Engineer: How does a small protein cover a patch of aromatic side chains while also satisfying the hydroxyls, backbone groups and charges around it? That is the problem at this site on an L,D-TPase catalytic domain-containing protein.

The target sequence is: MPNYQIYIYTASRLLELYKDNQRIRSYPIAVGKKSTPTPPGNYYIATKTMQPGGVFGTRWLGLSIPYYGIHGTNNPMSIGQAVSKGCIRMYNHDVEELYQIIETETPVIIQA

The starting minibinder, 94 residues long, is: GEELDVDKFFKETGGDFKKIAKKLIELLEEGKIKDDDELELLIAFFLNKAALLAKKDKKDKSAEKAYELVKKLANAVGQEKELIKILKEYLKSQ

In silico complex, binder last:
Amino acid sequence: MPNYQIYIYTASRLLELYKDNQRIRSYPIAVGKKSTPTPPGNYYIATKTMQPGGVFGTRWLGLSIPYYGIHGTNNPMSIGQAVSKGCIRMYNHDVEELYQIIETETPVIIQA
Amino acid sequence: GEELDVDKFFKETGGDFKKIAKKLIELLEEGKIKDDDELELLIAFFLNKAALLAKKDKKDKSAEKAYELVKKLANAVGQEKELIKILKEYLKSQ
């Protein structure tokens, strides 16, 4: 069984997907503003939801911290920016791919 | 303006969908939600609770109703009167 890990780099606004300790994907993301940062830490994917809609776009990947998730967007111009109140935004096609690859309990490491 | 305390919001509602909806109405009517991104975070809390409940029991009607509510709210971000209407209609149906 492959071991997946998600690394989120808030300074560079990138999400990297690792499989068996090898990076297999790199995605641009929106992250929290400096005043409302995406909290650094070690988390995991707690939930997966199809088609949450609107501001959440096409997929929701809920983190083990209750107010935060990795999700799609209806504002793709925000991708690559530090603009949110802490959630991680992805292009809808990117989060759809990520959603299909990973499962709940996948580790998520958030750092600068 | 005052900072919204999301930890207090979480503690006060305890994952109860009716309490979450009532608290969101209160915050909207009192002007305590400063922008659309802050509202997004509060709706994400609702979504997270709905997803956790559905994971526990996929036949849970409350989770299904919560998902329907979240979808409506997520589409109505930026429309304060519509958000309040949606939340009040949800509460009447409970």

Analyst: All structures and outcomes here are computational predictions, not measurements. The binder's third helix lies across target Phe56, Trp60 and Pro66, with its acidic beginning near target Lys85 and Arg89. The first and fourth helices add flanking contacts.

Engineer: What comes of giving the binder arginine in place of Glu40, serine in place of Ala51 and phenylalanine in place of Val77?

Analyst: That variant ranks far lower than the start. Glu40 forms a salt bridge with target Arg89 and a hydrogen bond with target His71. Arginine loses both and brings like charges together, a plausible cause, though not an isolated one. Ser51 adds a hydrogen bond to target Thr49, and Phe77 still meets target Val55.

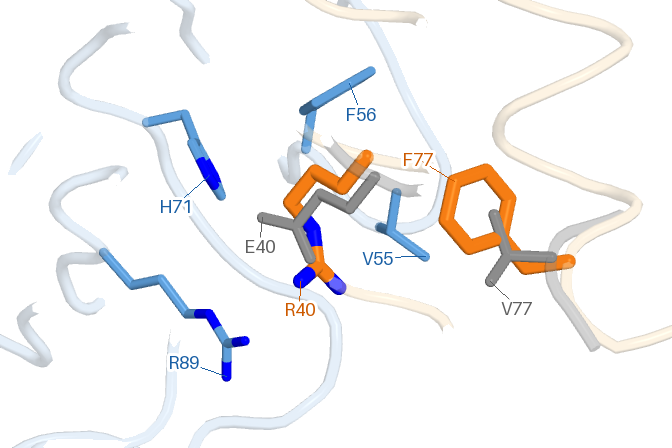
Arginine in place of Glu40 and phenylalanine in place of Val77 near target Val55 and Arg89, with old side chains gray, new ones orange and target residues blue. Each close-up shows one of several predicted models, with close polar atoms joined by dashes; the discussion ignores those that don't recur across predictions.

Engineer: And isoleucine in place of Asp37, tyrosine in place of Glu40 and leucine in place of Lys71?

Analyst: The modelled interface deteriorates sharply, and the binder cannot be placed reliably. Both acids that paired with target Arg89 are gone, which may remove an electrostatic anchor.

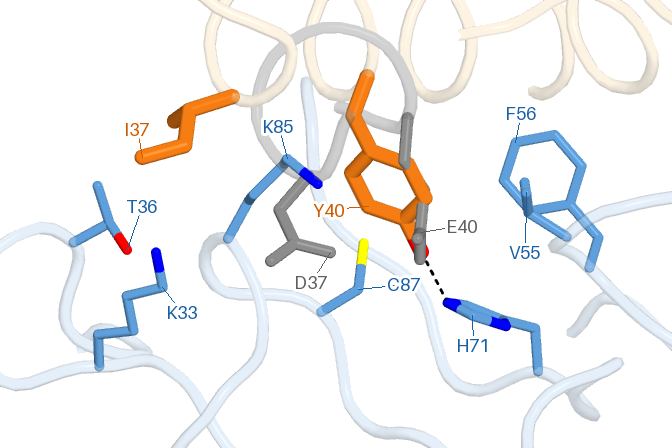
Tyrosine in place of Glu40 and isoleucine in place of Asp37, with target Phe56, His71 and Lys85.

Engineer: What about proline in place of Glu40 alone?

Analyst: It ranks lower. Proline still touches target Val55 but gives up target Phe56, His71 and Arg89. The missing carboxylate probably matters, and proline may also disturb the helix.

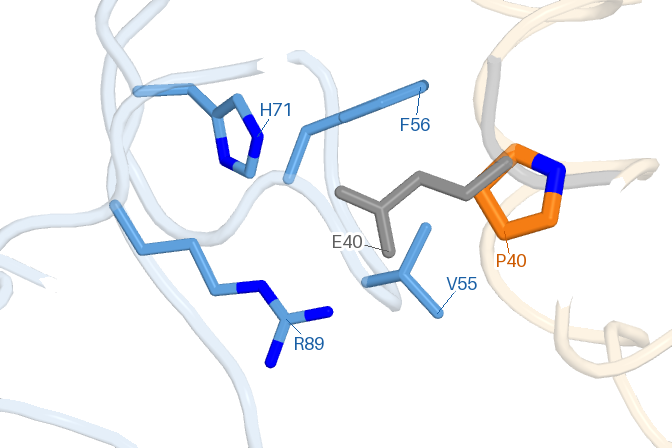
Proline in place of Glu40, with target Val55, His71 and Arg89.

Engineer: Suppose we take tyrosine in place of Asp37, phenylalanine in place of Leu47 and glutamine in place of Asn75.

Analyst: The variant ranks much lower, with no dependable arrangement to inspect. Tyrosine cannot replace Asp37's salt bridge to target Arg89, and phenylalanine might crowd target Phe56 and Trp60 where Leu47 fitted.

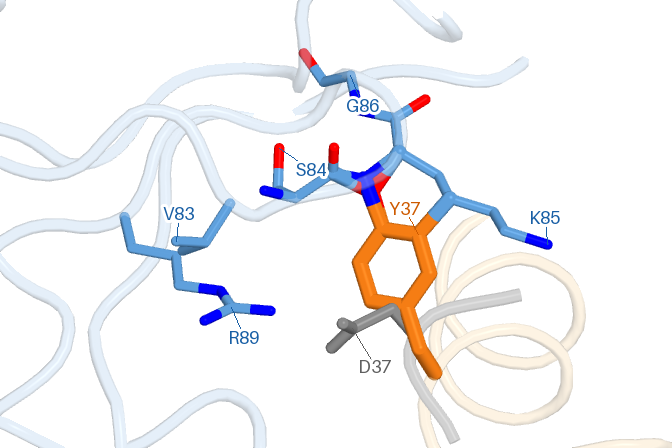
Tyrosine in place of Asp37, with target Lys85 and Arg89.

Engineer: How about arginine in place of Leu41, isoleucine in place of Ala44 and leucine in place of Phe45?

Analyst: The modelled interface deteriorates. Position 41 loses target Tyr67 and position 45 loses target Pro66, although Ile44 now reaches that tyrosine. Poorer nonpolar coverage of this target loop may be responsible.

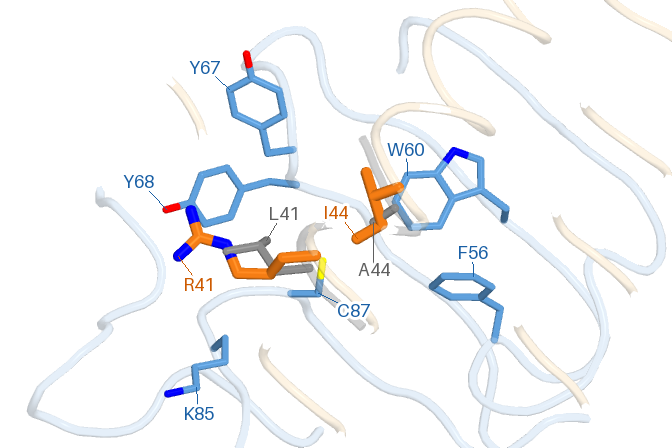
Isoleucine in place of Ala44 and arginine in place of Leu41, with target Trp60, Tyr67 and Lys85.

Engineer: What does glutamine in place of Asn48 do?

Analyst: It ranks higher and is carried forward as the best design so far. Asparagine rests against target Pro66. Glutamine instead hydrogen-bonds to target Thr47, Trp60 and the Leu63 backbone, while fitting against target Thr47, Trp60 and Gly62. One extra methylene apparently lets the same amide reach these partners together.

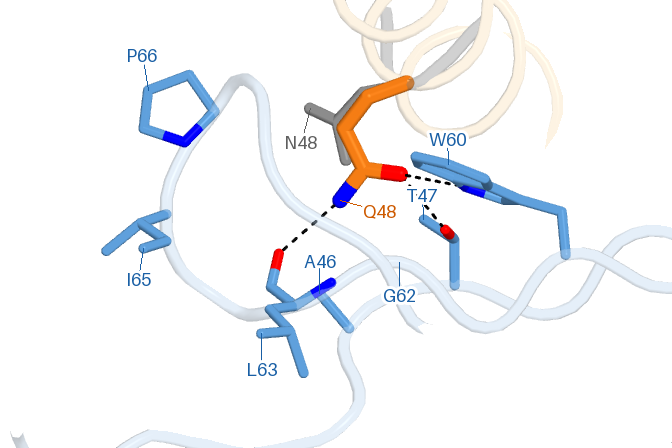
Glutamine in place of Asn48, with target Thr47, Trp60 and Leu63.

Engineer: From there, what about asparagine in place of Gln48, alanine in place of Leu52 and asparagine in place of Asp57?

Analyst: That ranks far lower. Asn48 bonds to target Trp60 and other backbone groups, but loses target Thr47 and Leu63. Ala52 also largely withdraws from that threonine, so the losses may compound. Position 57 has no stable target partner either way.

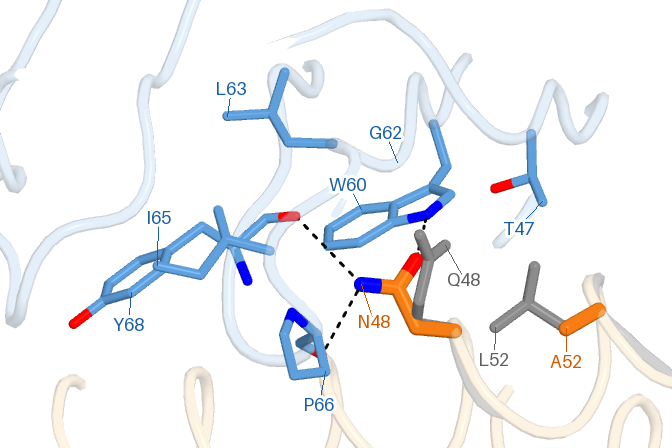
Asparagine in place of Gln48 and alanine in place of Leu52, with target Thr47 and Trp60.

Engineer: And glutamine in place of Glu40, with methionine in place of both Leu41 and Gln48?

Analyst: The modelled interface deteriorates greatly. Gln40 keeps the bond to target His71 but lacks the charge for target Arg89. Met48 exchanges glutamine's hydrogen bonds for contact with target Pro66, and Met41 trades target Lys85 for target Tyr68. The polar losses seem the likeliest cost.

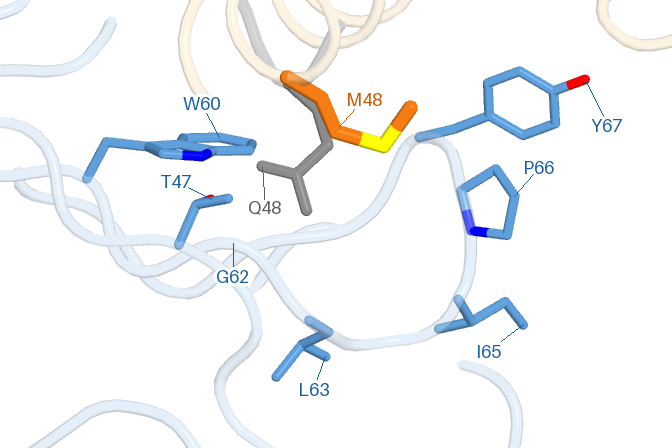
Methionine in place of Gln48, with target Thr47, Trp60 and Pro66.

Engineer: What happens with tryptophan in place of Asp35, methionine in place of Glu40 and glutamine in place of Asn75?

Analyst: The design ranks lower. Asp35's salt bridges to target Lys33 and Lys85 vanish, Met40 retains only target Val55, and position 75 stays marginal. This basic region appears to prefer acids to hydrophobic bulk.

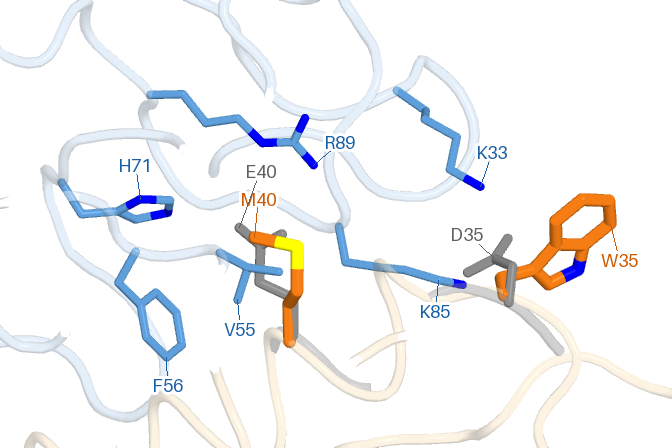
Methionine in place of Glu40 and tryptophan in place of Asp35, with target Lys33, Lys85 and Arg89.

Engineer: Consider threonine in place of Asp7, valine in place of Leu41 and glutamate in place of Ala44.

Analyst: This one ranks much lower. Target Tyr67 loses its hydrogen bond from position 7 and its packing from position 41. Glu44 puts a charge where a methyl group met target Phe56 and Trp60, and shedding water there is probably costly.

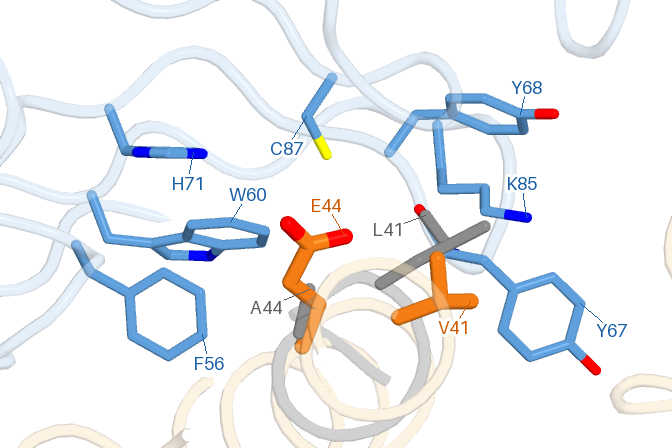
Glutamate in place of Ala44 and valine in place of Leu41, with target Phe56, Trp60 and Tyr67.

Engineer: What of isoleucine in place of Phe10, phenylalanine in place of Leu41 and arginine in place of Lys71?

Analyst: The ranking is essentially unchanged, so none is kept. Phe41 adds target Tyr68, and Arg71 engages target Pro52 and the Gln51 backbone, but Ile10 loses target Pro66. The gains and loss may cancel.

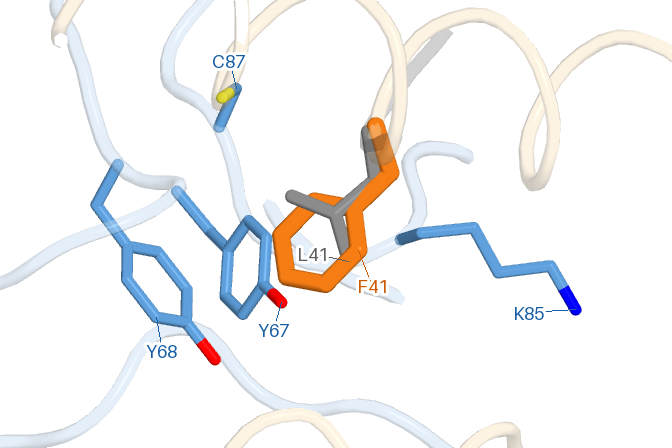
Phenylalanine in place of Leu41, with target Tyr67, Tyr68 and Lys85.

Engineer: How does proline in place of Glu40 fare with Gln48 present?

Analyst: Again the modelled interface deteriorates. Proline keeps only target Val55, and a new salt bridge from binder Asp37 to target Lys33 apparently cannot compensate.

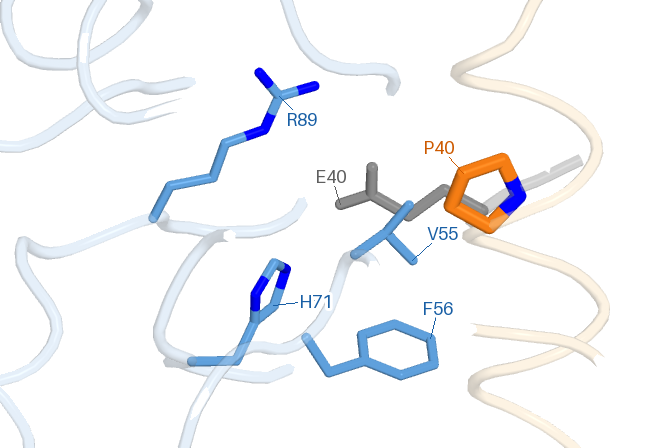
Proline in place of Glu40, with target Val55, Phe56, His71 and Arg89.

Engineer: And glutamate in place of Asp16?

Analyst: It ranks about level and is not retained. Neither acid makes lasting contact with the target from this loop.

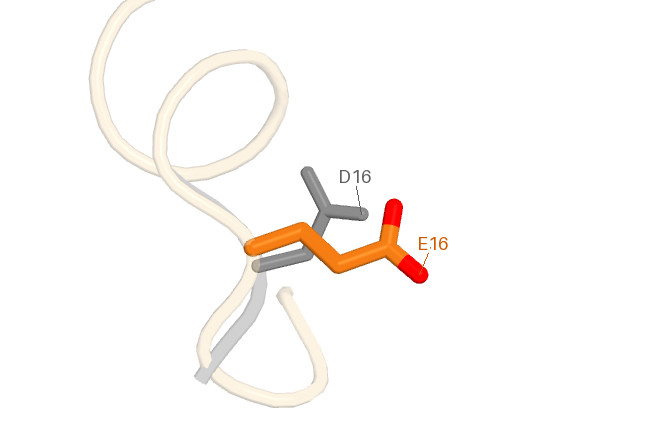
Glutamate in place of Asp16, with no target residue nearby.

Engineer: What about leucine in place of both Ile43 and Gln48, plus phenylalanine in place of Val77?

Analyst: The variant ranks far lower, and its position on the target is uncertain. Leucine cannot supply Gln48's hydrogen bonds, though disturbing Ile43's fit on target Phe56 or Val77's on target Val55 could contribute.

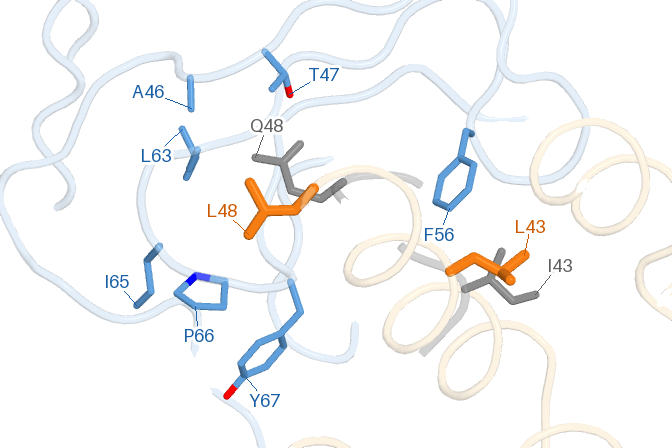
Leucine in place of Gln48 and Ile43, with target Thr47, Phe56 and Leu63.

Engineer: Take lysine in place of Glu3, methionine in place of Glu40 and glutamate in place of Leu47.

Analyst: The modelled interface deteriorates severely, leaving no trustworthy geometry. The first two substitutions remove acidic partners of target Lys85 and Arg89. The third charges a position that lay against target Pro52, Phe56 and Trp60. Any of them could hurt.

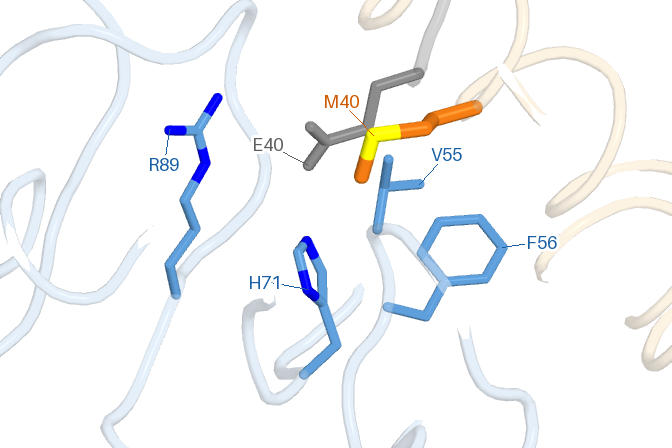
Methionine in place of Glu40, with target His71 and Arg89.

Engineer: How about valine in place of Ala44, asparagine in place of Gln48 and arginine in place of Lys71?

Analyst: It ranks much lower. Val44 adds contact with target Tyr67, and Arg71 only grazes the target, as lysine did. Asn48 hardly reaches target Thr47 and makes none of glutamine's hydrogen bonds, again suggesting that length matters.

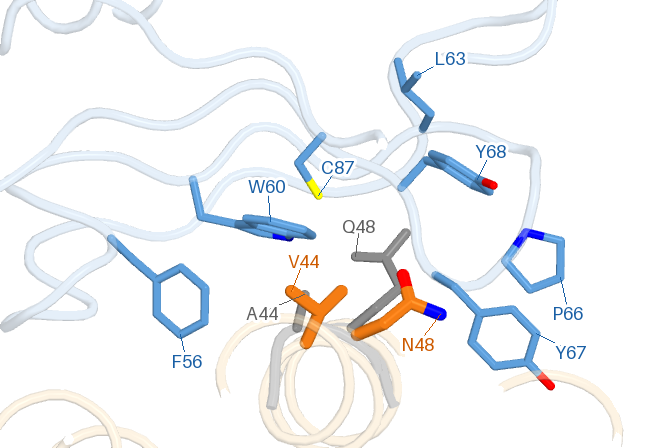
Asparagine in place of Gln48 and valine in place of Ala44, with target Phe56, Trp60 and Tyr67.

Engineer: And aspartate in place of Val6, leucine in place of Ala54 and arginine in place of Lys71?

Analyst: The modelled interface improves, and all three join the best design so far. Here Arg71 hydrogen-bonds to the target's Gln51 backbone and lies against target Pro52, while the binder's own Tyr67 gains that proline and the target's Met50 backbone. Asp6 gives up valine's contact with target Tyr67, and Leu54 has no consistent target partner. Closer engagement of the fourth helix may explain the gain, but Arg71 also appears in variants that do not improve, so it cannot take sole credit.

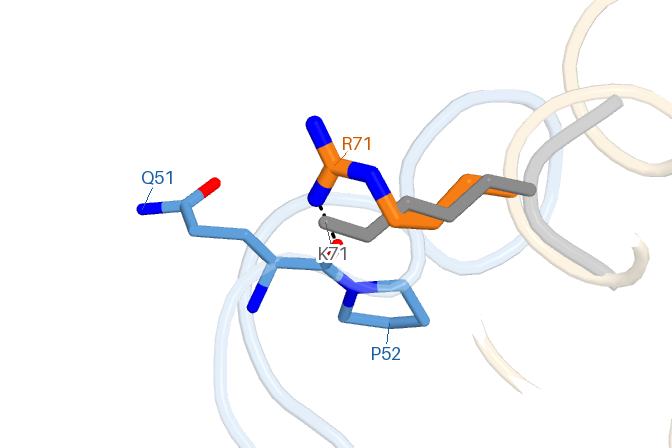
Arginine in place of Lys71, with target Gln51 and Pro52.

Engineer: What follows from valine in place of Phe10, glutamate in place of Asp37 and histidine in place of Leu41?

Analyst: This ranks higher, and all three are kept. Leu41 by now only brushes the target, whereas histidine settles against target Tyr67, Tyr68 and Lys85. A polar ring plausibly suits that aromatic and charged neighborhood. Glu37 preserves the salt bridge to target Arg89 and gains target Ser84, while letting go of target Lys33 and Lys85. Val10 still meets target Tyr67. Their contributions cannot be separated.

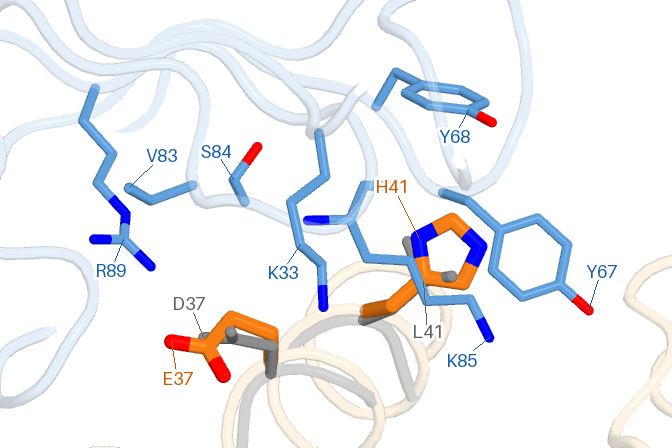
Glutamate in place of Asp37 and histidine in place of Leu41, with target Tyr67, Tyr68, Ser84 and Arg89.

Engineer: Which design is best overall?

Analyst: That one, combining Asp6, Val10, Glu37, His41, Gln48, Leu54 and Arg71. It ranks far higher than the start, and its interface is predicted with confidence.

Its sequence is: GEELDDDKFVKETGGDFKKIAKKLIELLEEGKIKDDEELEHLIAFFLQKAALLLKKDKKDKSAEKAYELVRKLANAVGQEKELIKILKEYLKSQ

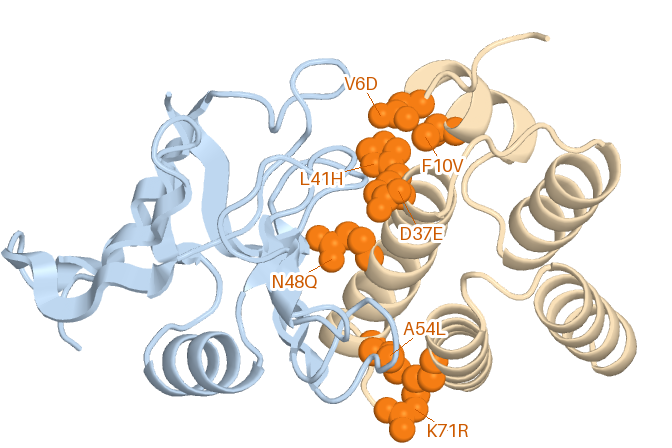
The final complex, with the target pale blue, the binder pale orange and side chains that differ from the start as orange spheres.

Engineer: So what does this target want from a binder?

Analyst: The predictions favor glutamine at binder position 48, long enough to bond with target Thr47, Trp60 and the Leu63 backbone. It is the only gain traced to a single substitution. They also favor acids at binder positions 37 and 40, facing target Arg89, and every variant lacking Glu40 ranks lower.

Between these polar anchors, the favored binder keeps nonpolar Ile43, Ala44 and Leu47 over the target's Phe56 and Trp60 patch, and Phe45 against target Pro66 and Tyr67. Binder His41 and Arg71 extend the interface, though their support comes only from combined substitutions.

The predictions argue against removing or reversing the charge at position 40, and against a shorter or nonpolar side chain at 48. More tentatively, they disfavor acids at 44 or 47, against the aromatic patch.